Designing a minibinder against a DsbA family oxidoreductase

The target was a DsbA family oxidoreductase from Actinomycetota.

Target sequence: MSATRMTVEIWSDVACPFCWIGKRSFDEALSRFEHAEETDVVWRSYQLGPAMPRDYDGDIYDVLASKYGGTRDQAVAMNGRVREMADGIGLETDFDAIKPTNTLDAHRLVHHARRSGLADQTKERLFAAYFRDGSNVSDTGVLRRTGAEVGLDPTEVAEMLSSGDFTQAVALEQEQANDLGISAVPTFVFDRTSAVQGAQSADLLLDALNTAWTAQSR

Starting binder sequence: RTEEELMKILKEFISENKDGLAGKNPKEFFKKVKEAIEKSDLSKEDIEEAIELLYIYMYMYFSF

All structures and binding effects described here were predicted computationally, and none was measured.

The first variant combined P26K in the binder's second helix with Y55F in its third, and was predicted to impair binding. It replaced a rigid proline with a flexible, charged lysine and removed a tyrosine hydroxyl. Neither it nor the starting design could be placed reliably on the target, so contacts could not explain the loss. The starting design remained the parent, the best design so far and the basis for further substitutions.

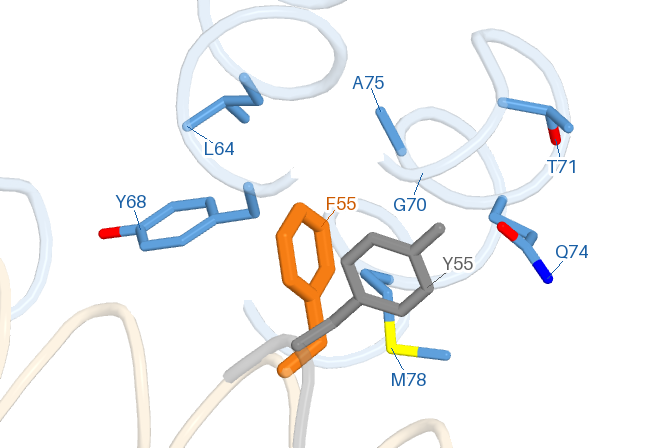
Binder Y55F near target L64, Y68 and M78, with the old side chain gray, the new one orange and target residues blue. Throughout, dashed lines are the polar contacts of just the one model drawn; the description keeps to bonds found in a majority of the models.

Y55W, together with F62E, S63F and F64Y in the binder's C-terminal tail, left predicted binding about the same. A larger ring at 55 and a more acidic tail still gave no dependable binding geometry, and the parent was kept.

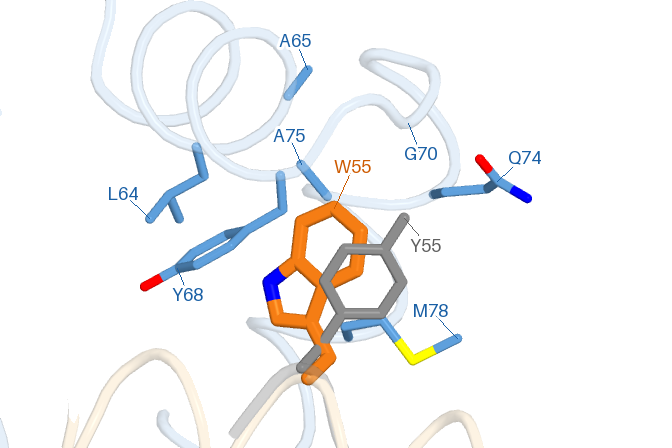
Binder Y55W near target L64, Y68, Q74 and M78.

The tail substitutions S63H and F64N came out level with the parent in the prediction. Histidine and asparagine can both donate and accept hydrogen bonds, but the binder's placement stayed uncertain and the pair was set aside.

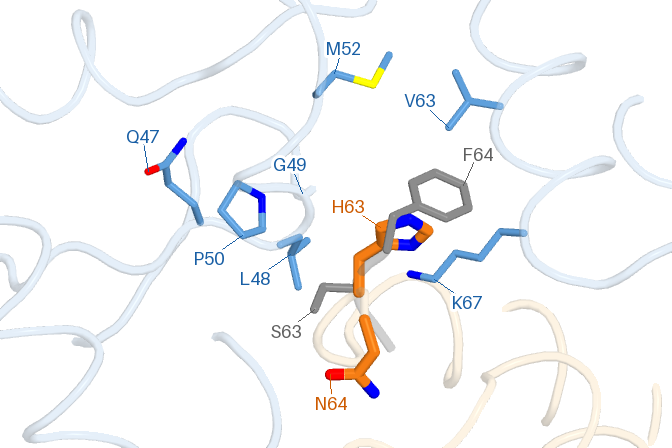
Binder S63H and F64N near target Q47, L48 and K67.

Combining Y55F, Y61N, F62V and F64N brought neither a predicted gain nor a loss. Removing much of the aromatic bulk from the binder's end left its docking unresolved, and the parent stood.

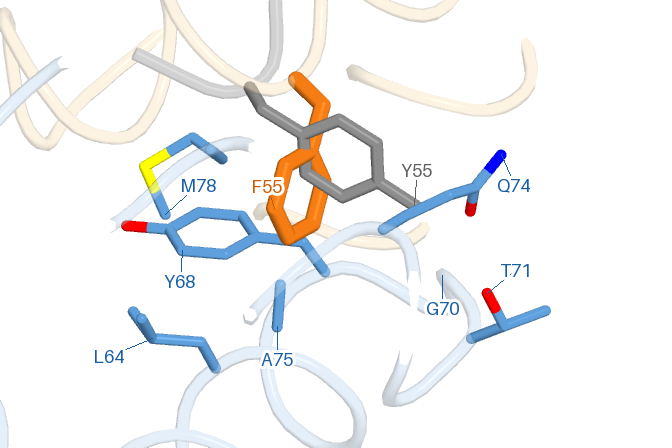
Binder Y55F near target Y68, Q74, A75 and M78.

F62V alone had little effect on predicted binding and was not adopted. This suggested that the ring at 62 contributed little in the parent, though there were no trustworthy contacts to check.

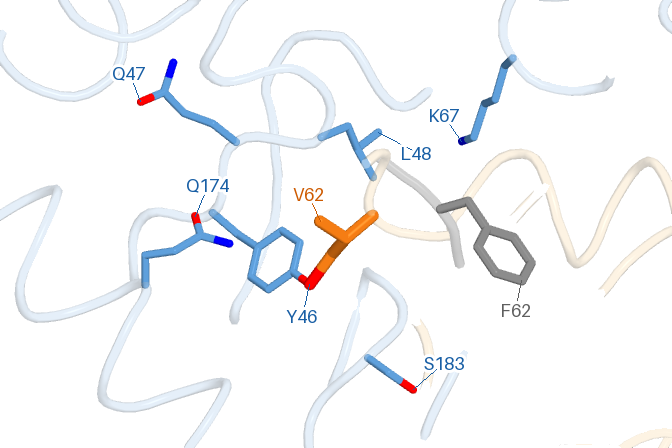
Binder F62V near target Y46, L48 and S183.

Y61N, at the end of the third helix, and S63H were together predicted to leave binding essentially unchanged. Again no clear interface emerged, and the starting design stayed the parent.

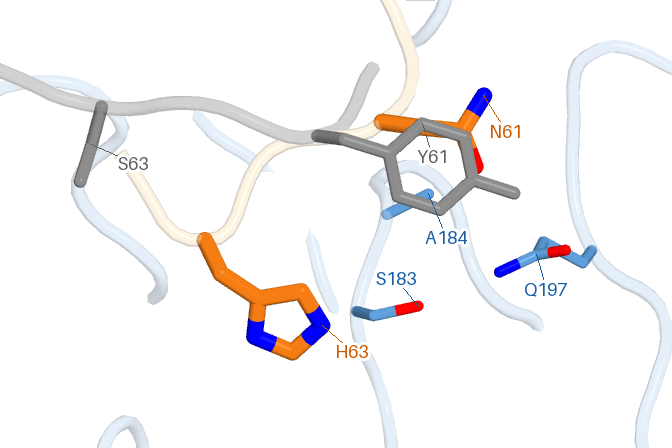
Binder S63H and Y61N near target S183, A184 and Q197, with the parent overlaid on the variant's pose.

The next variant carried Y55F, I56L, F62V and S63H, and was predicted to improve binding. The binder now had a well-defined position. On its third helix, F55 nestled among target L64, Y68, Q74, A75 and M78, while L56 met target F18 and M78. In the tail, V62 made a backbone hydrogen bond to target Y68. Binder H63 lay against target L48, S183, A184 and V185 and hydrogen-bonded to the backbone of S183 and V185.

Nonpolar helix side chains plausibly suited this largely hydrophobic patch, with hydrogen bonds positioning the tail. Only I56L had not appeared before, but the combination was also new, so leucine could not take sole credit. All four substitutions were carried forward.

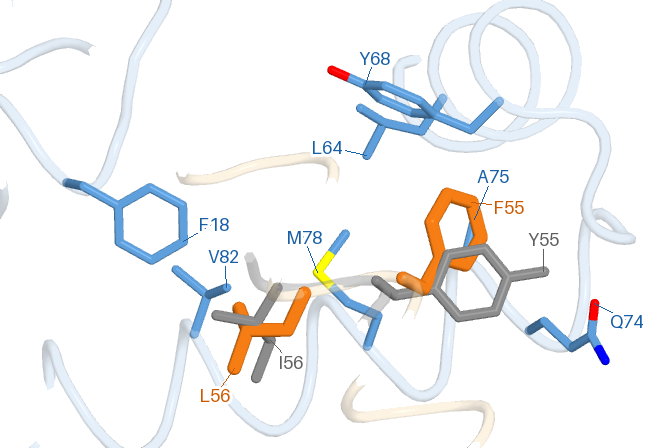
Binder Y55F and I56L near target F18, L64, Y68 and M78.

Adding A22D and P26K produced a large predicted gain. Binder position 22, in a loop, had no persistent target contact before or after. In the second helix, P26 had touched target Y68, whereas K26 reached both K67 and Y68 of the target. Elsewhere, binder H63 lost its packing against target S183.

Lysine's long aliphatic stem may have extended the interface, although the aspartate could have helped indirectly. P26K had also been part of the first variant's predicted loss, so its value may have depended on the surrounding sequence. This variant became the parent.

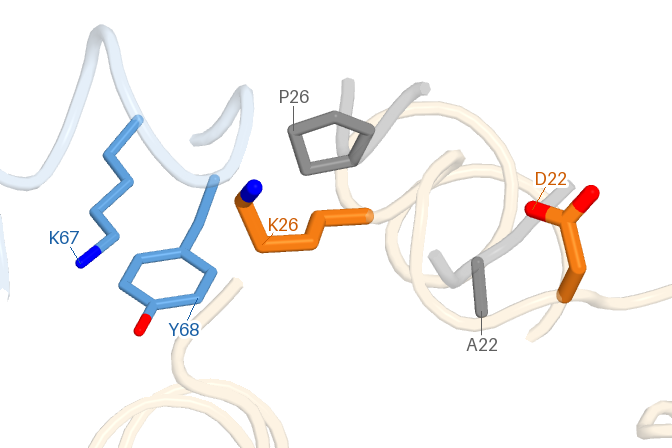
Binder P26K and A22D, shown with target K67 and Y68.

E3F, K27R, E52K and Y59F together were predicted to diminish binding sharply. In the parent, E3 on the first helix and E52 on the third formed salt bridges with target R81. Binder K27 hydrogen-bonded to the backbone of target S66, and binder Y59 sat among target P17, F18, L64, M78 and V82. The variant could no longer be docked reliably. Removing one negative charge beside the arginine and reversing another was a likely cause, though no substitution was isolated. All four were discarded.

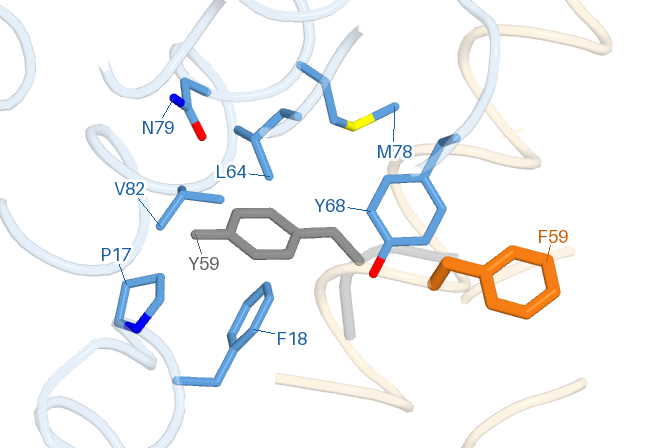
Binder Y59F near target P17, F18, M78 and V82.

F64N on its own came out ahead in the prediction. The binder's terminal phenylalanine had only grazed target S183, whereas asparagine rested against target Y46. A small polar amide apparently fitted better than a little-used hydrophobic ring. Earlier variants containing F64N had shown no benefit, perhaps because the tail then lacked a settled position. The substitution joined the parent.

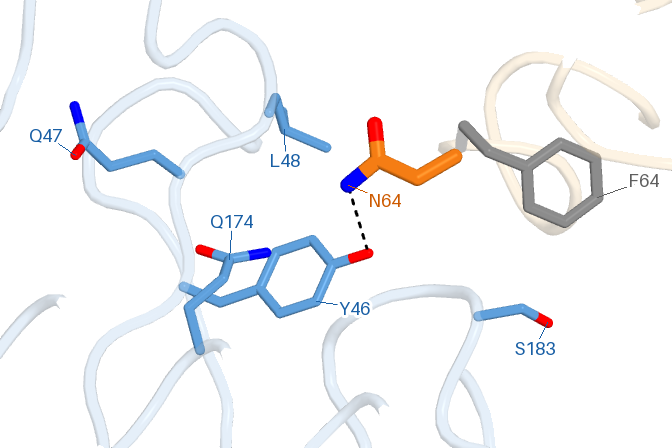
Binder F64N near target Y46, Q47, L48 and S183.

L53D and M60L, both in the third helix, gave a large predicted loss. Binder L53 had leaned on target R81, and binder M60 on target F18, but the variant had no dependable placement. Aspartate might seem a natural partner for arginine, yet it could have sacrificed nonpolar packing and crowded the binder's acidic E49 and E52. Branched leucine might also have fitted less well than flexible methionine. These possibilities were not separated, and the parent was retained.

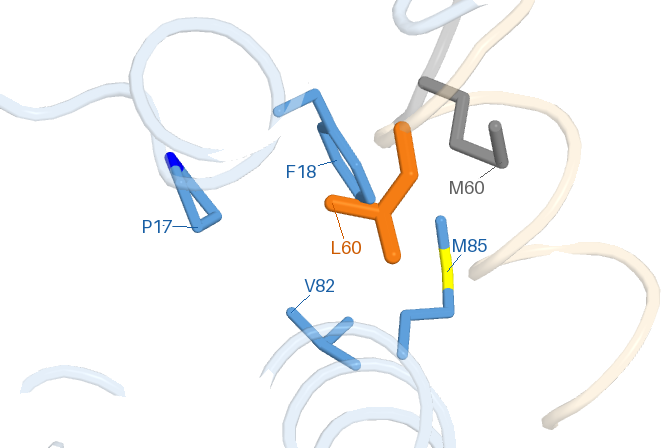
Binder M60L near target P17, F18, V82 and M85, with the variant overlaid on the parent's pose.

M58L with Y61N was predicted to boost binding. On the third helix, L58 kept methionine's packing against target Y68 but lost the backbone hydrogen bond to it, while binder Y59 gained contact with that same tyrosine. Binder Y61 had rested on target Q197, whereas N61 only brushed target A184 and Q197. Better packing around target Y68 may have outweighed the lost interactions, though the contacts did not clearly explain the gain. Both substitutions were carried forward.

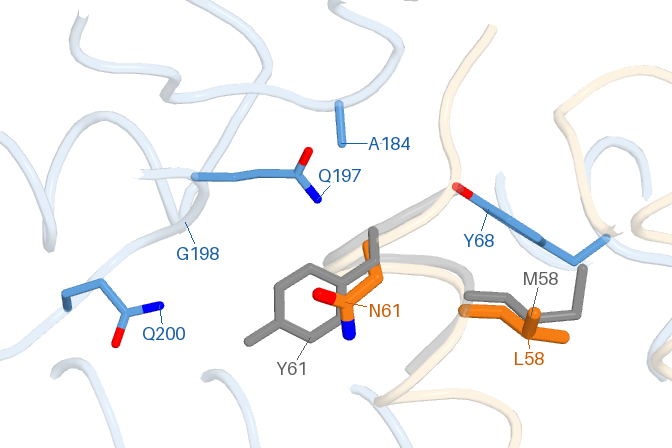
Binder Y61N and M58L near target Y68, A184 and Q197.

G23S and K34Q made no appreciable difference to predicted binding. Binder loop position 23 had no lasting target contact in either form. In the second helix, K34 had skimmed target G69 and Q74, and Q34 skimmed only the latter. Both positions seemed peripheral, and the parent was unchanged.

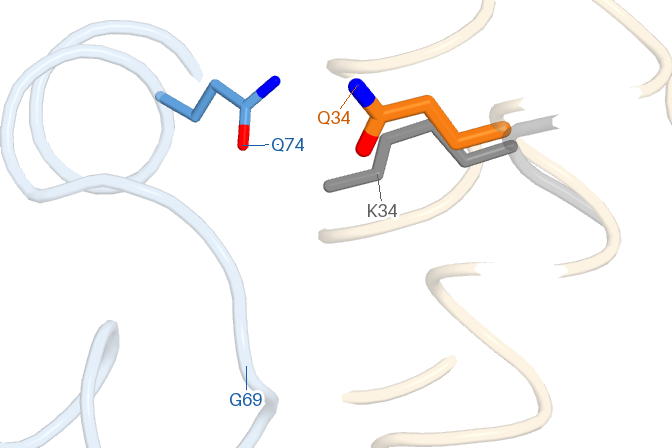
Binder K34Q near target G69 and Q74.

The variant with E49D and N64M came out far behind in the prediction. E49, on the binder's third helix, had formed a salt bridge with target R81. In this parent, N64 packed against target Y46 and L48 and hydrogen-bonded to Y46 and the backbone of target Q47. The variant's position on the target became uncertain. The shorter aspartate might have fallen short of the arginine, and methionine lacks the amide's hydrogen-bonding groups. Either could have been responsible, and neither was kept.

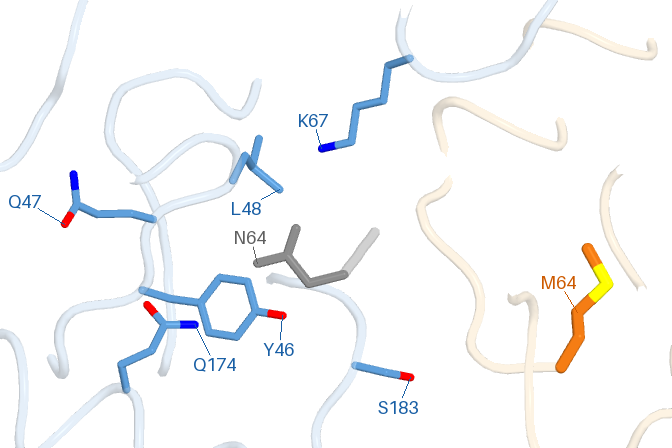
Binder N64M near target Y46, Q47 and L48, with the variant overlaid on the parent's pose.

N25D in a binder loop and I47K in the third helix were predicted to impair binding. Neither position consistently touched the target before or after, yet binder N64 lost its packing against target Y46 and its hydrogen bond to the target Q47 backbone. The effect was presumably indirect, by a route the contacts did not reveal. The parent was retained.

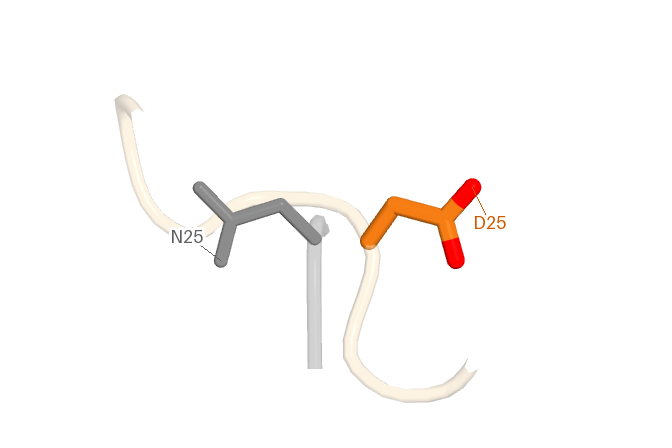
Binder N25D, with no target residue close enough to be drawn.

The best design overall carried A22D, P26K, Y55F, I56L, M58L, Y61N, F62V, S63H and F64N. It came out far ahead of the starting design in the prediction, with a confidently modelled interface.

Final binder sequence: RTEEELMKILKEFISENKDGLDGKNKKEFFKKVKEAIEKSDLSKEDIEEAIELLFLYLYMNVHN

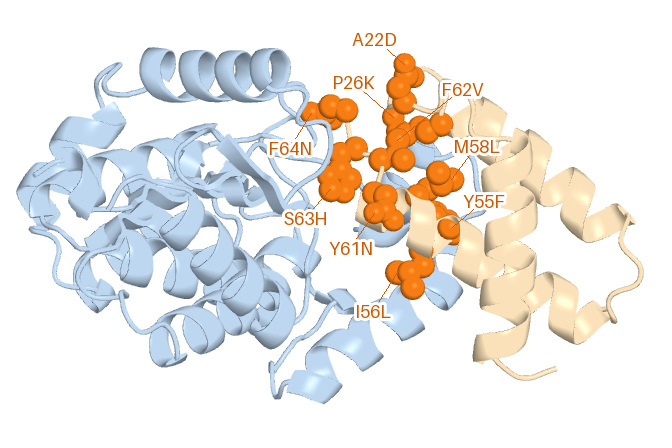
The final complex, with the target pale blue, the binder pale orange and side chains that differ from the start as orange spheres.

Against this target, the predictions favored a hydrophobic helix face, with aromatics at binder 55 and 59, leucines at 56 and 58 and methionine at 60, covering the patch around target F18, L64, Y68 and M78. Beside it, they favored glutamates at binder 3, 49 and 52 and a nonpolar L53 around target R81. Lysines at binder 26 and 27 lay along target K67 and Y68, and binder F30 covered target G69 and G70. In the tail, the preferred arrangement was the V62 backbone bonded to target Y68, followed by polar residues: H63 against target S183 to V185, and N64 against target Y46 to L48.

The predictions disfavored variants that removed, reversed or shortened the acidic partners of target R81, put aspartate at binder 53, or ended the tail with a hydrophobic residue. Most of this evidence came from combined substitutions, and only the preference for asparagine over phenylalanine at binder 64 was isolated.